# Pairing a minibinder with a strand of a Rickettsia endonuclease

The starting design is a 76-residue minibinder modelled against a BglII/BstYI family type II restriction endonuclease from an unclassified Rickettsia.

Target sequence: MLYSPKELNNAFAQQFNLRGFHEIIDKYDIVIPNHDKVISNSYKQIDFVKDRVLIEVQFGKYAFMFYDLAKFQYFFNEGKADVGIEIVPCHNLQQQMSTGVSYGEQLVYDIERLKRHFPAVPVYVILIDIGE

Starting binder: MRRLRIRIYRRRRNGRISYLVVIQFPFDEKDLDKALDFLIARAKRDARDDDDDDDDEDEEEEARRFEEEFLEYLDQ

Co-folded model of the target and the binder:
Amino acid sequence: MLYSPKELNNAFAQQFNLRGFHEIIDKYDIVIPNHDKVISNSYKQIDFVKDRVLIEVQFGKYAFMFYDLAKFQYFFNEGKADVGIEIVPCHNLQQQMSTGVSYGEQLVYDIERLKRHFPAVPVYVILIDIGE
Amino acid sequence: MRRLRIRIYRRRRNGRISYLVVIQFPFDEKDLDKALDFLIARAKRDARDDDDDDDDEDEEEEARRFEEEFLEYLDQ
Repeated sequence: MLYSPKELNNAFAQQFNLRGFHEIIDKYDIVIPNHDKVISNSYKQIDFVKDRVLIEVQFGKYAFMFYDLAKFQYFFNEGKADVGIEIVPCHNLQQQMSTGVSYGEQLVYDIERLKRHFPAVPVYVILIDIGE
Repeated sequence: MRRLRIRIYRRRRNGRISYLVVIQFPFDEKDLDKALDFLIARAKRDARDDDDDDDDEDEEEEARRFEEEFLEYLDQ
């Protein structure tokens, strides 16, 4: 039986929306010293924020799981958040999902290997398993 | 909740606690709202914690306490 990333994302989104979580977007221009080009309309976005808690639900490629942590750190450094919650599948659930989904145990392992430098914001990693 | 597993990793950097809490639990649509309420509230509480260094605390014991609180909350 295959679990749908889309259906799982929708179930979590519904629960967070019911609780009043909302999207956060920080727009900015990229200006590099001694460069003559300004890149406008850049942004960082997180799907769910409330009461300085950031939440990402990530049933996609591993690179996106890792980028979510960088975004948590970004908003923490901007003074807009205190903690991040990263919701990802465990390896057991991932094996029952469609192609293109990674597993959160890899993220945990990488965080441990980077521990001296990243992330420097409190992070909860929630590994979702198969029910029953 | 047969598959509940909690791992707590604490990291300290420049006087601010930075930590990783790994929570593994079965996804069940009926328990989703209670589980999310607990996790969100706990994340807020931990973010507001002004306490000093927790590096001496046993990570496995912290995980056990977290699991007990979580299971009690789900039982109501």

The binder's second strand pairs, backbone to backbone, with target residues V123 to D129. Its first helix covers a hydrophobic surface that includes target F12, F16 and V83, while its first strand reaches target E112 and A120.

All structures and binding outcomes here are computational predictions, not measurements. Each trial is compared with the reference, the best design so far. Replacements are always in the binder, and target residues are marked as such.

## The paired strand and the helix beside it

Trial 1 combines F27K + L39D. F27 nestles among target L8, A11, F12 and I128, and L39 rests on target I126. The modelled interface deteriorates sharply, leaving no reliable placement for the binder. Burying charges in these oily sites is probably costly, though either replacement could be responsible.

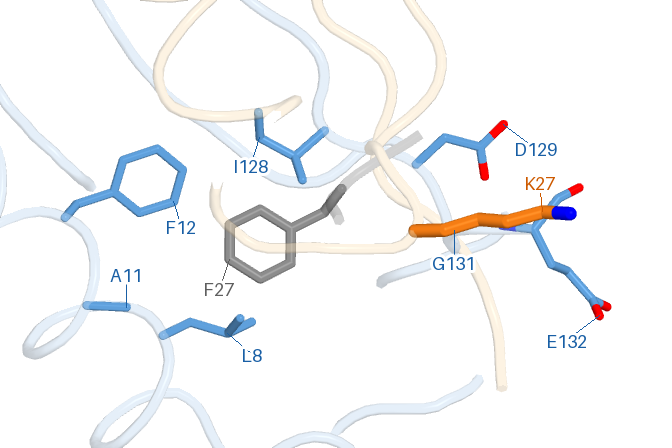
F27K (old side chain gray, new orange) near target L8, A11, F12 and I128 (blue), with the variant overlaid on the earlier pose. Dashes in these pictures mark polar contacts in a single prediction; some don't hold up in repeat predictions, and the text doesn't count them.

Trial 2 makes Q24F. The glutamine touches target C90 and L127 and hydrogen-bonds to target D129. The variant comes out behind in the prediction. The ring keeps the packing and reaches target E105, but the hydrogen bond goes, as does I23's contact with target I126. The added bulk apparently fails to repay those losses here.

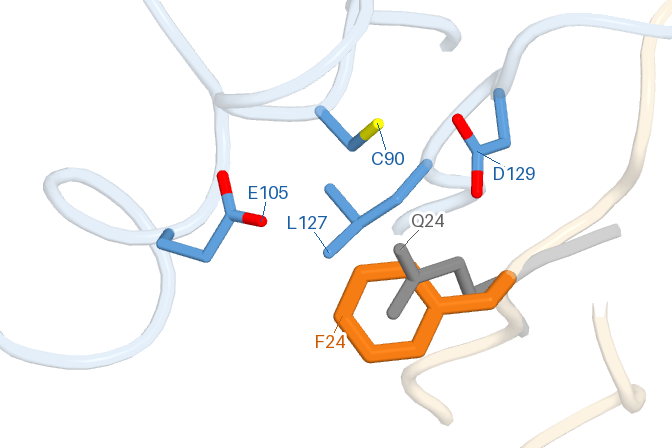
Q24F beside target C90, E105, L127 and D129.

Trial 3, F25M, replaces a ring lying against target I126 and I128. It is predicted to be harmful. Methionine preserves the backbone pairing but loses both side-chain contacts, suggesting that it fills the space less well in this design.

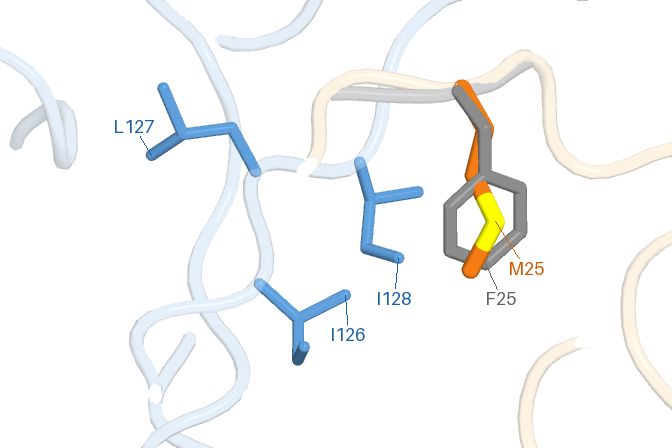
F25M with target I126, L127 and I128.

Trial 4 brings R13K + F25Y + L32M + R42Q. R13 touches target A120 and bonds to the backbone of target R116, F25 covers target I126 and I128, L32 meets target F12 and Q15, and R42 grazes target Y124. The result is far inferior by the score, and its pose is uncertain. A buried tyrosine hydroxyl is one possible cause, but nothing isolates it.

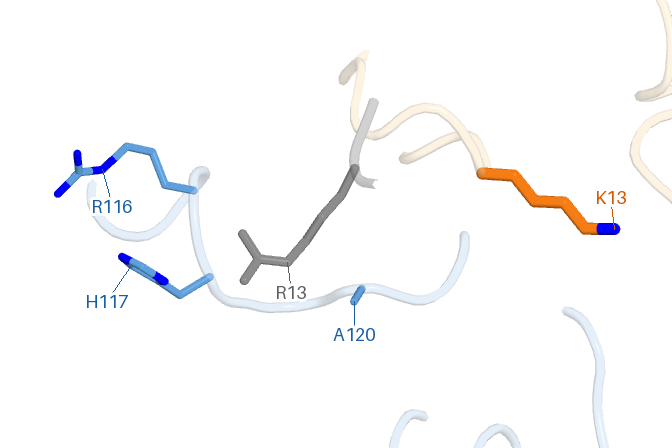
R13K near target R116, H117 and A120, with the variant overlaid on the earlier pose.

Trial 5 is R13N + D33Q + R42D + F66W. Besides the arginine contacts just described, D33's backbone bonds to target R19 and F66 leans on target Y124. The modelled interface deteriorates. D42 gains a hydrogen bond to target Y124, but the other new residues only brush the target. The binder shifts and V21 loses its backbone bond to target V123, so frayed pairing may contribute.

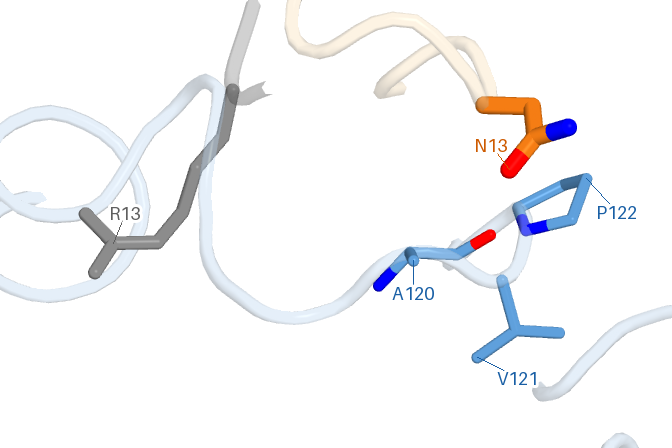
R13N near target A120, V121 and P122, with the old binder overlaid on the new pose.

## Around target Y124 and the neighboring helices

Trial 6 tests V21F. The valine pairs with target V123 and V125, and its side chain meets target Y124. This variant falls far behind in the prediction, with no dependable binding arrangement. Valine favors strands, and a large ring probably cannot fit here without disturbing the pairing.

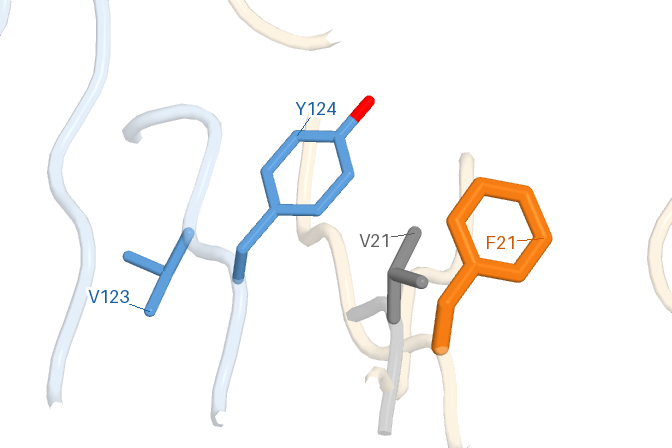
V21F next to target V123 and Y124.

In trial 7, A43E replaces a methyl group tucked among target V83, I85 and Y124. It is predicted to be very harmful, and the binder finds no convincing pose. Glutamate is likely both too long and too polar for this recess.

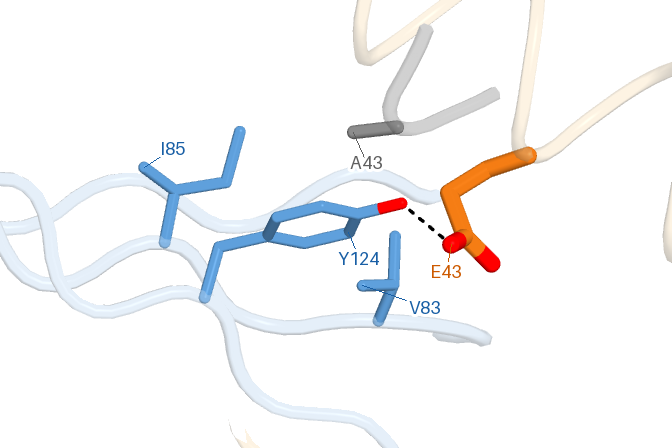
A43E among target V83, I85 and Y124.

Trial 8 pairs Y9M + L20M. Y9 lies against target E112, and L20 against target V108, I111 and V125. The pair is predicted to be harmless but no advance, so the reference stays. Both methionines keep those contacts, suggesting that these sites accept a flexible hydrophobic substitute.

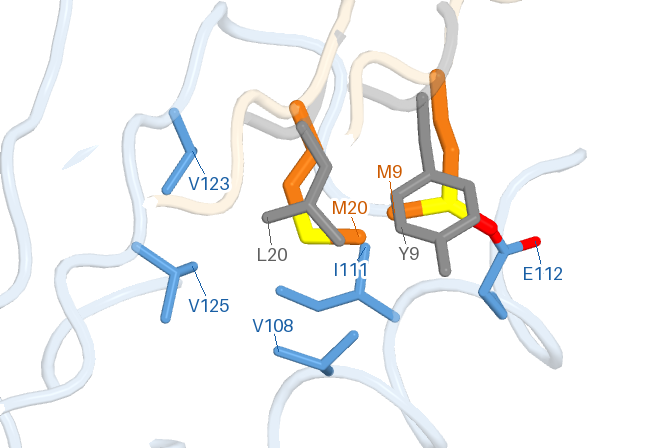
L20M and Y9M with target V108, I111, E112, V123 and V125.

Trial 9 makes R3H + F25W + L36V + L39Q. R3 forms a salt bridge with target D129, F25 and L39 share target I126, and L36 covers target F12, Q15 and F16. The modelled interface deteriorates badly, and no pose can be trusted. Weakening a charge pair while reshaping several hydrophobic contacts offers too many explanations to separate.

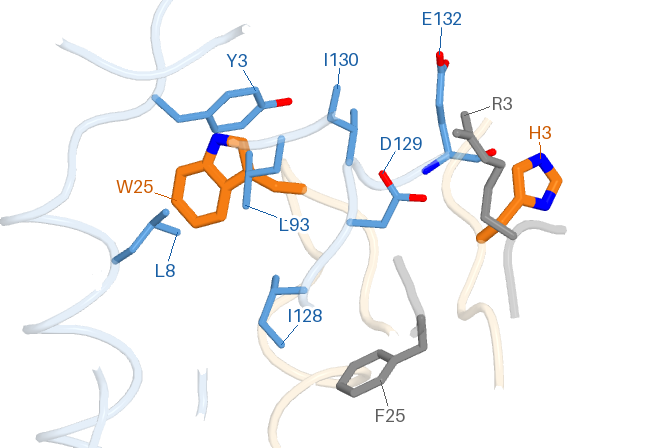
F25W and R3H near target L8, I128, D129 and I130, with the variant overlaid on the earlier pose.

Trial 10, A47N, changes a helix residue touching target D82 and V83. The variant is inferior by the score. Asparagine hydrogen-bonds to target D82 but loses target V83. An exposed hydrogen bond competes with water and may be worth less than the packing it displaces.

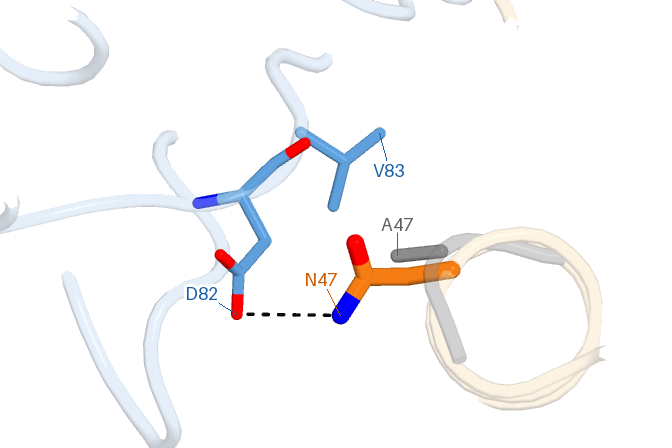
A47N beside target D82 and V83.

Trial 11 makes I23V in the paired strand, where isoleucine touches target Y124 and I126. The modelled interface improves greatly, and this becomes the reference. Valine keeps the backbone bonds and target I126 but gives up target Y124, while L20 gains target V123. Removing one carbon may let the strand settle more comfortably, although the contacts hardly explain so large a gain.

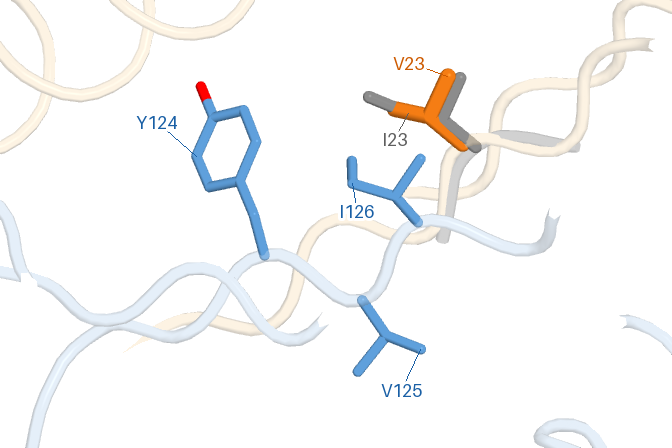
I23V against target Y124, V125 and I126.

## The first helix and its surroundings

Trial 12 combines R42M + D46S. R42 skims target Y124, and D46 hydrogen-bonds to it. The prediction comes out about level, and neither replacement is kept. Serine maintains the hydrogen bond, while M42 adds packing and a backbone bond to the same tyrosine. Losses elsewhere, including I40's contact with target I55, may offset these additions.

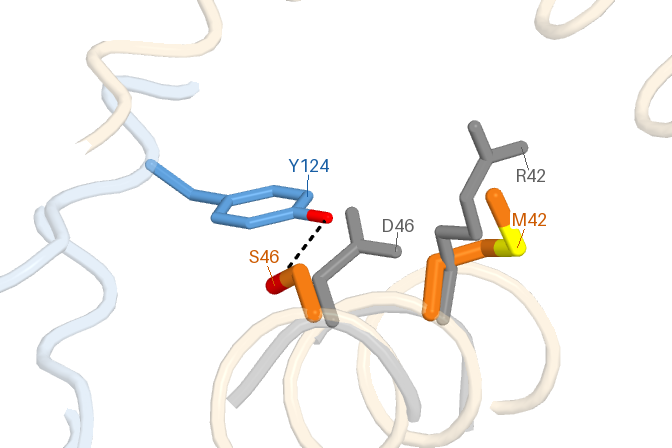
R42M and D46S around target Y124.

Trial 13 tries L20I + E29G + L39F + A43G. L20 now touches target I111, V123 and V125, E29 has no lasting partner, L39 grazes target Y124 and I126, and A43 fills its recess by target V83. The variant is far inferior by the score. F39 packs against target Y124 and I126, but I20 and G43 scarcely reach the target. Lost packing and two helix-loosening glycines could each contribute.

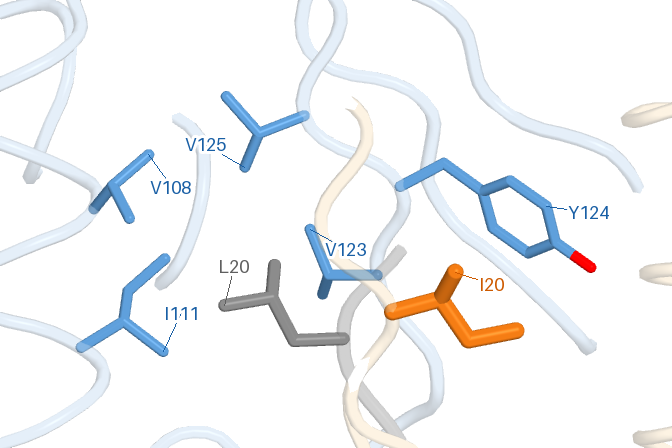
L20I near target V108, I111, V123 and V125.

Trial 14 is D33G + R42K. D33 bonds to target R19 through its backbone, and R42 has only its glancing contact with target Y124. The pair comes out ahead in the prediction and joins I23V in the reference. Glycine keeps the backbone bond, which needs no side chain, and lysine remains marginal. The contacts explain neither the gain nor which replacement supplies it.

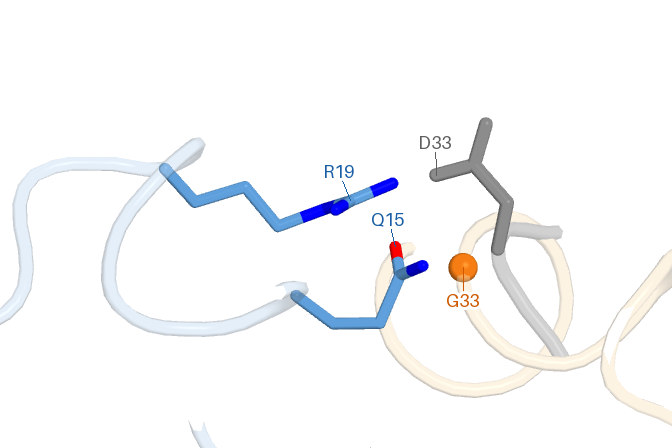
D33G near target Q15 and R19.

## Along the binder's strands

Trial 15 makes R13I + V22I + F25M + D50T. R13 now just brushes target A120, V22 meets target V108 and L127, F25 covers target I126 and I128, and D50 has no stable contact. The set is predicted to be helpful, and all four are carried forward.

I13 packs against target A120, I22 keeps its partners, and M25 retains target I126. R3 adds packing on target D129 and I130, and R7 gains a salt bridge to target E112. F25M was unfavorable alone, so its companions may compensate for it, or the altered surroundings may suit it better.

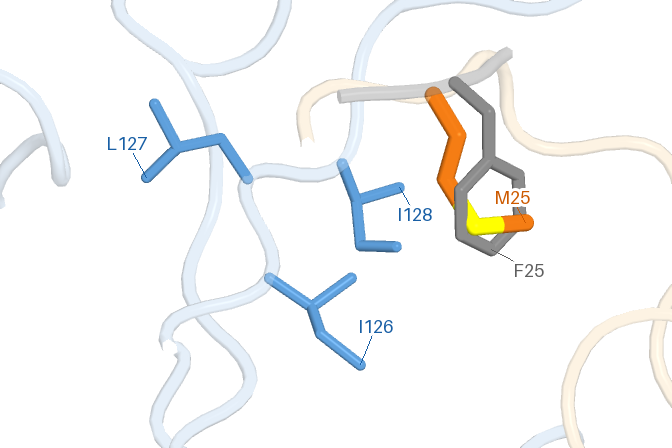
F25M in its new setting beside target I126, L127 and I128.

Trial 16 returns to Q24F, with the glutamine now touching target L127 and hydrogen-bonding to target D129. This time the design is essentially tied by the score, and the reference stands. The ring packs against target C90, L127 and D129, and V23 and M25 gain contacts while R3 and I22 lose some. The cost of surrendering the hydrogen bond seems to depend on the neighbors.

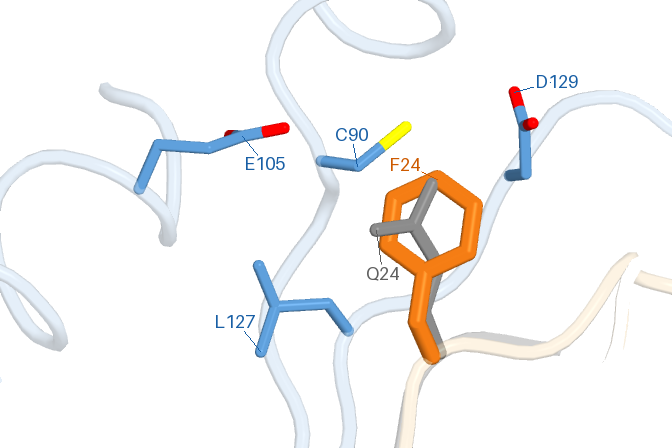
Q24F among target C90, E105, L127 and D129.

Trial 17 combines V21K + Q24N + D46W + A47Y. V21 pairs with target V123 and V125, Q24 bonds to target D129, D46 bonds to target Y124, and A47 touches target D82 and V83. The modelled interface deteriorates severely. Both new rings reach target P122, but the binder shifts, K21 and N24 hold no consistent contacts, and R3 loses its salt bridge. The extra helix packing probably cannot make up for a disrupted strand.

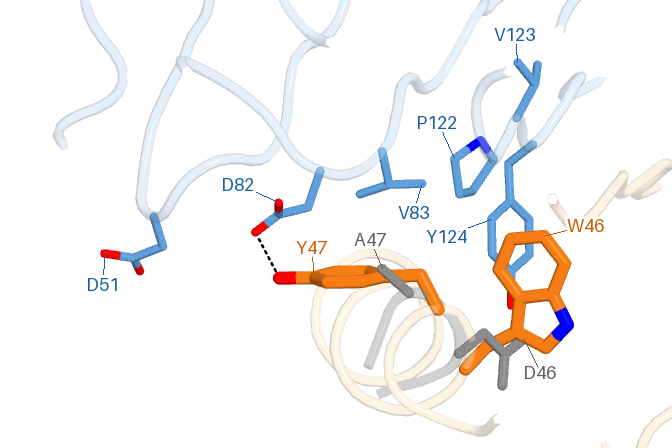
A47Y and D46W near target D82, V83, P122 and Y124.

## What this target wants

The best design comes from trial 15 and carries R13I + V22I + I23V + F25M + D33G + R42K + D50T. It is far superior to the start by the score, with a confidently predicted interface.

Final binder: MRRLRIRIYRRRINGRISYLVIVQMPFDEKDLGKALDFLIAKAKRDARDTDDDDDDEDEEEEARRFEEEFLEYLDQ

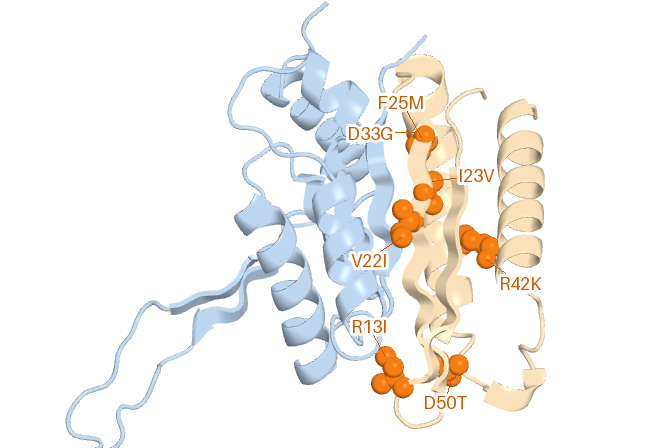
The final complex, with the target pale blue, the binder pale orange and side chains that differ from the start as orange spheres.

The predictions favor intact backbone pairing between binder residues 19 to 27 and target V123 to D129. Compact valines suit binder positions 21 and 23, and the latter gives the clearest gain from a single replacement. Positions 20, 22 and 25 carry hydrophobic side chains, with the choice at 25 apparently depending on context.

The favored designs also keep F27, L32, L36, L39 and I40 over the target's hydrophobic surface, and alanines at 43 and 47 against target V83. Polar partners surround this core: binder R3 and Q24 meet target D129, R7 meets target E112, D37 meets target R19, and K44 meets target D51. Most of these residues were never varied alone, so their individual importance is inferred.

The predictions argue against a bulky residue at 21, charges in the hydrophobic sites, and longer polar side chains at 43 or 47. They favor a close fit along the paired strand over extra contacts that disturb it.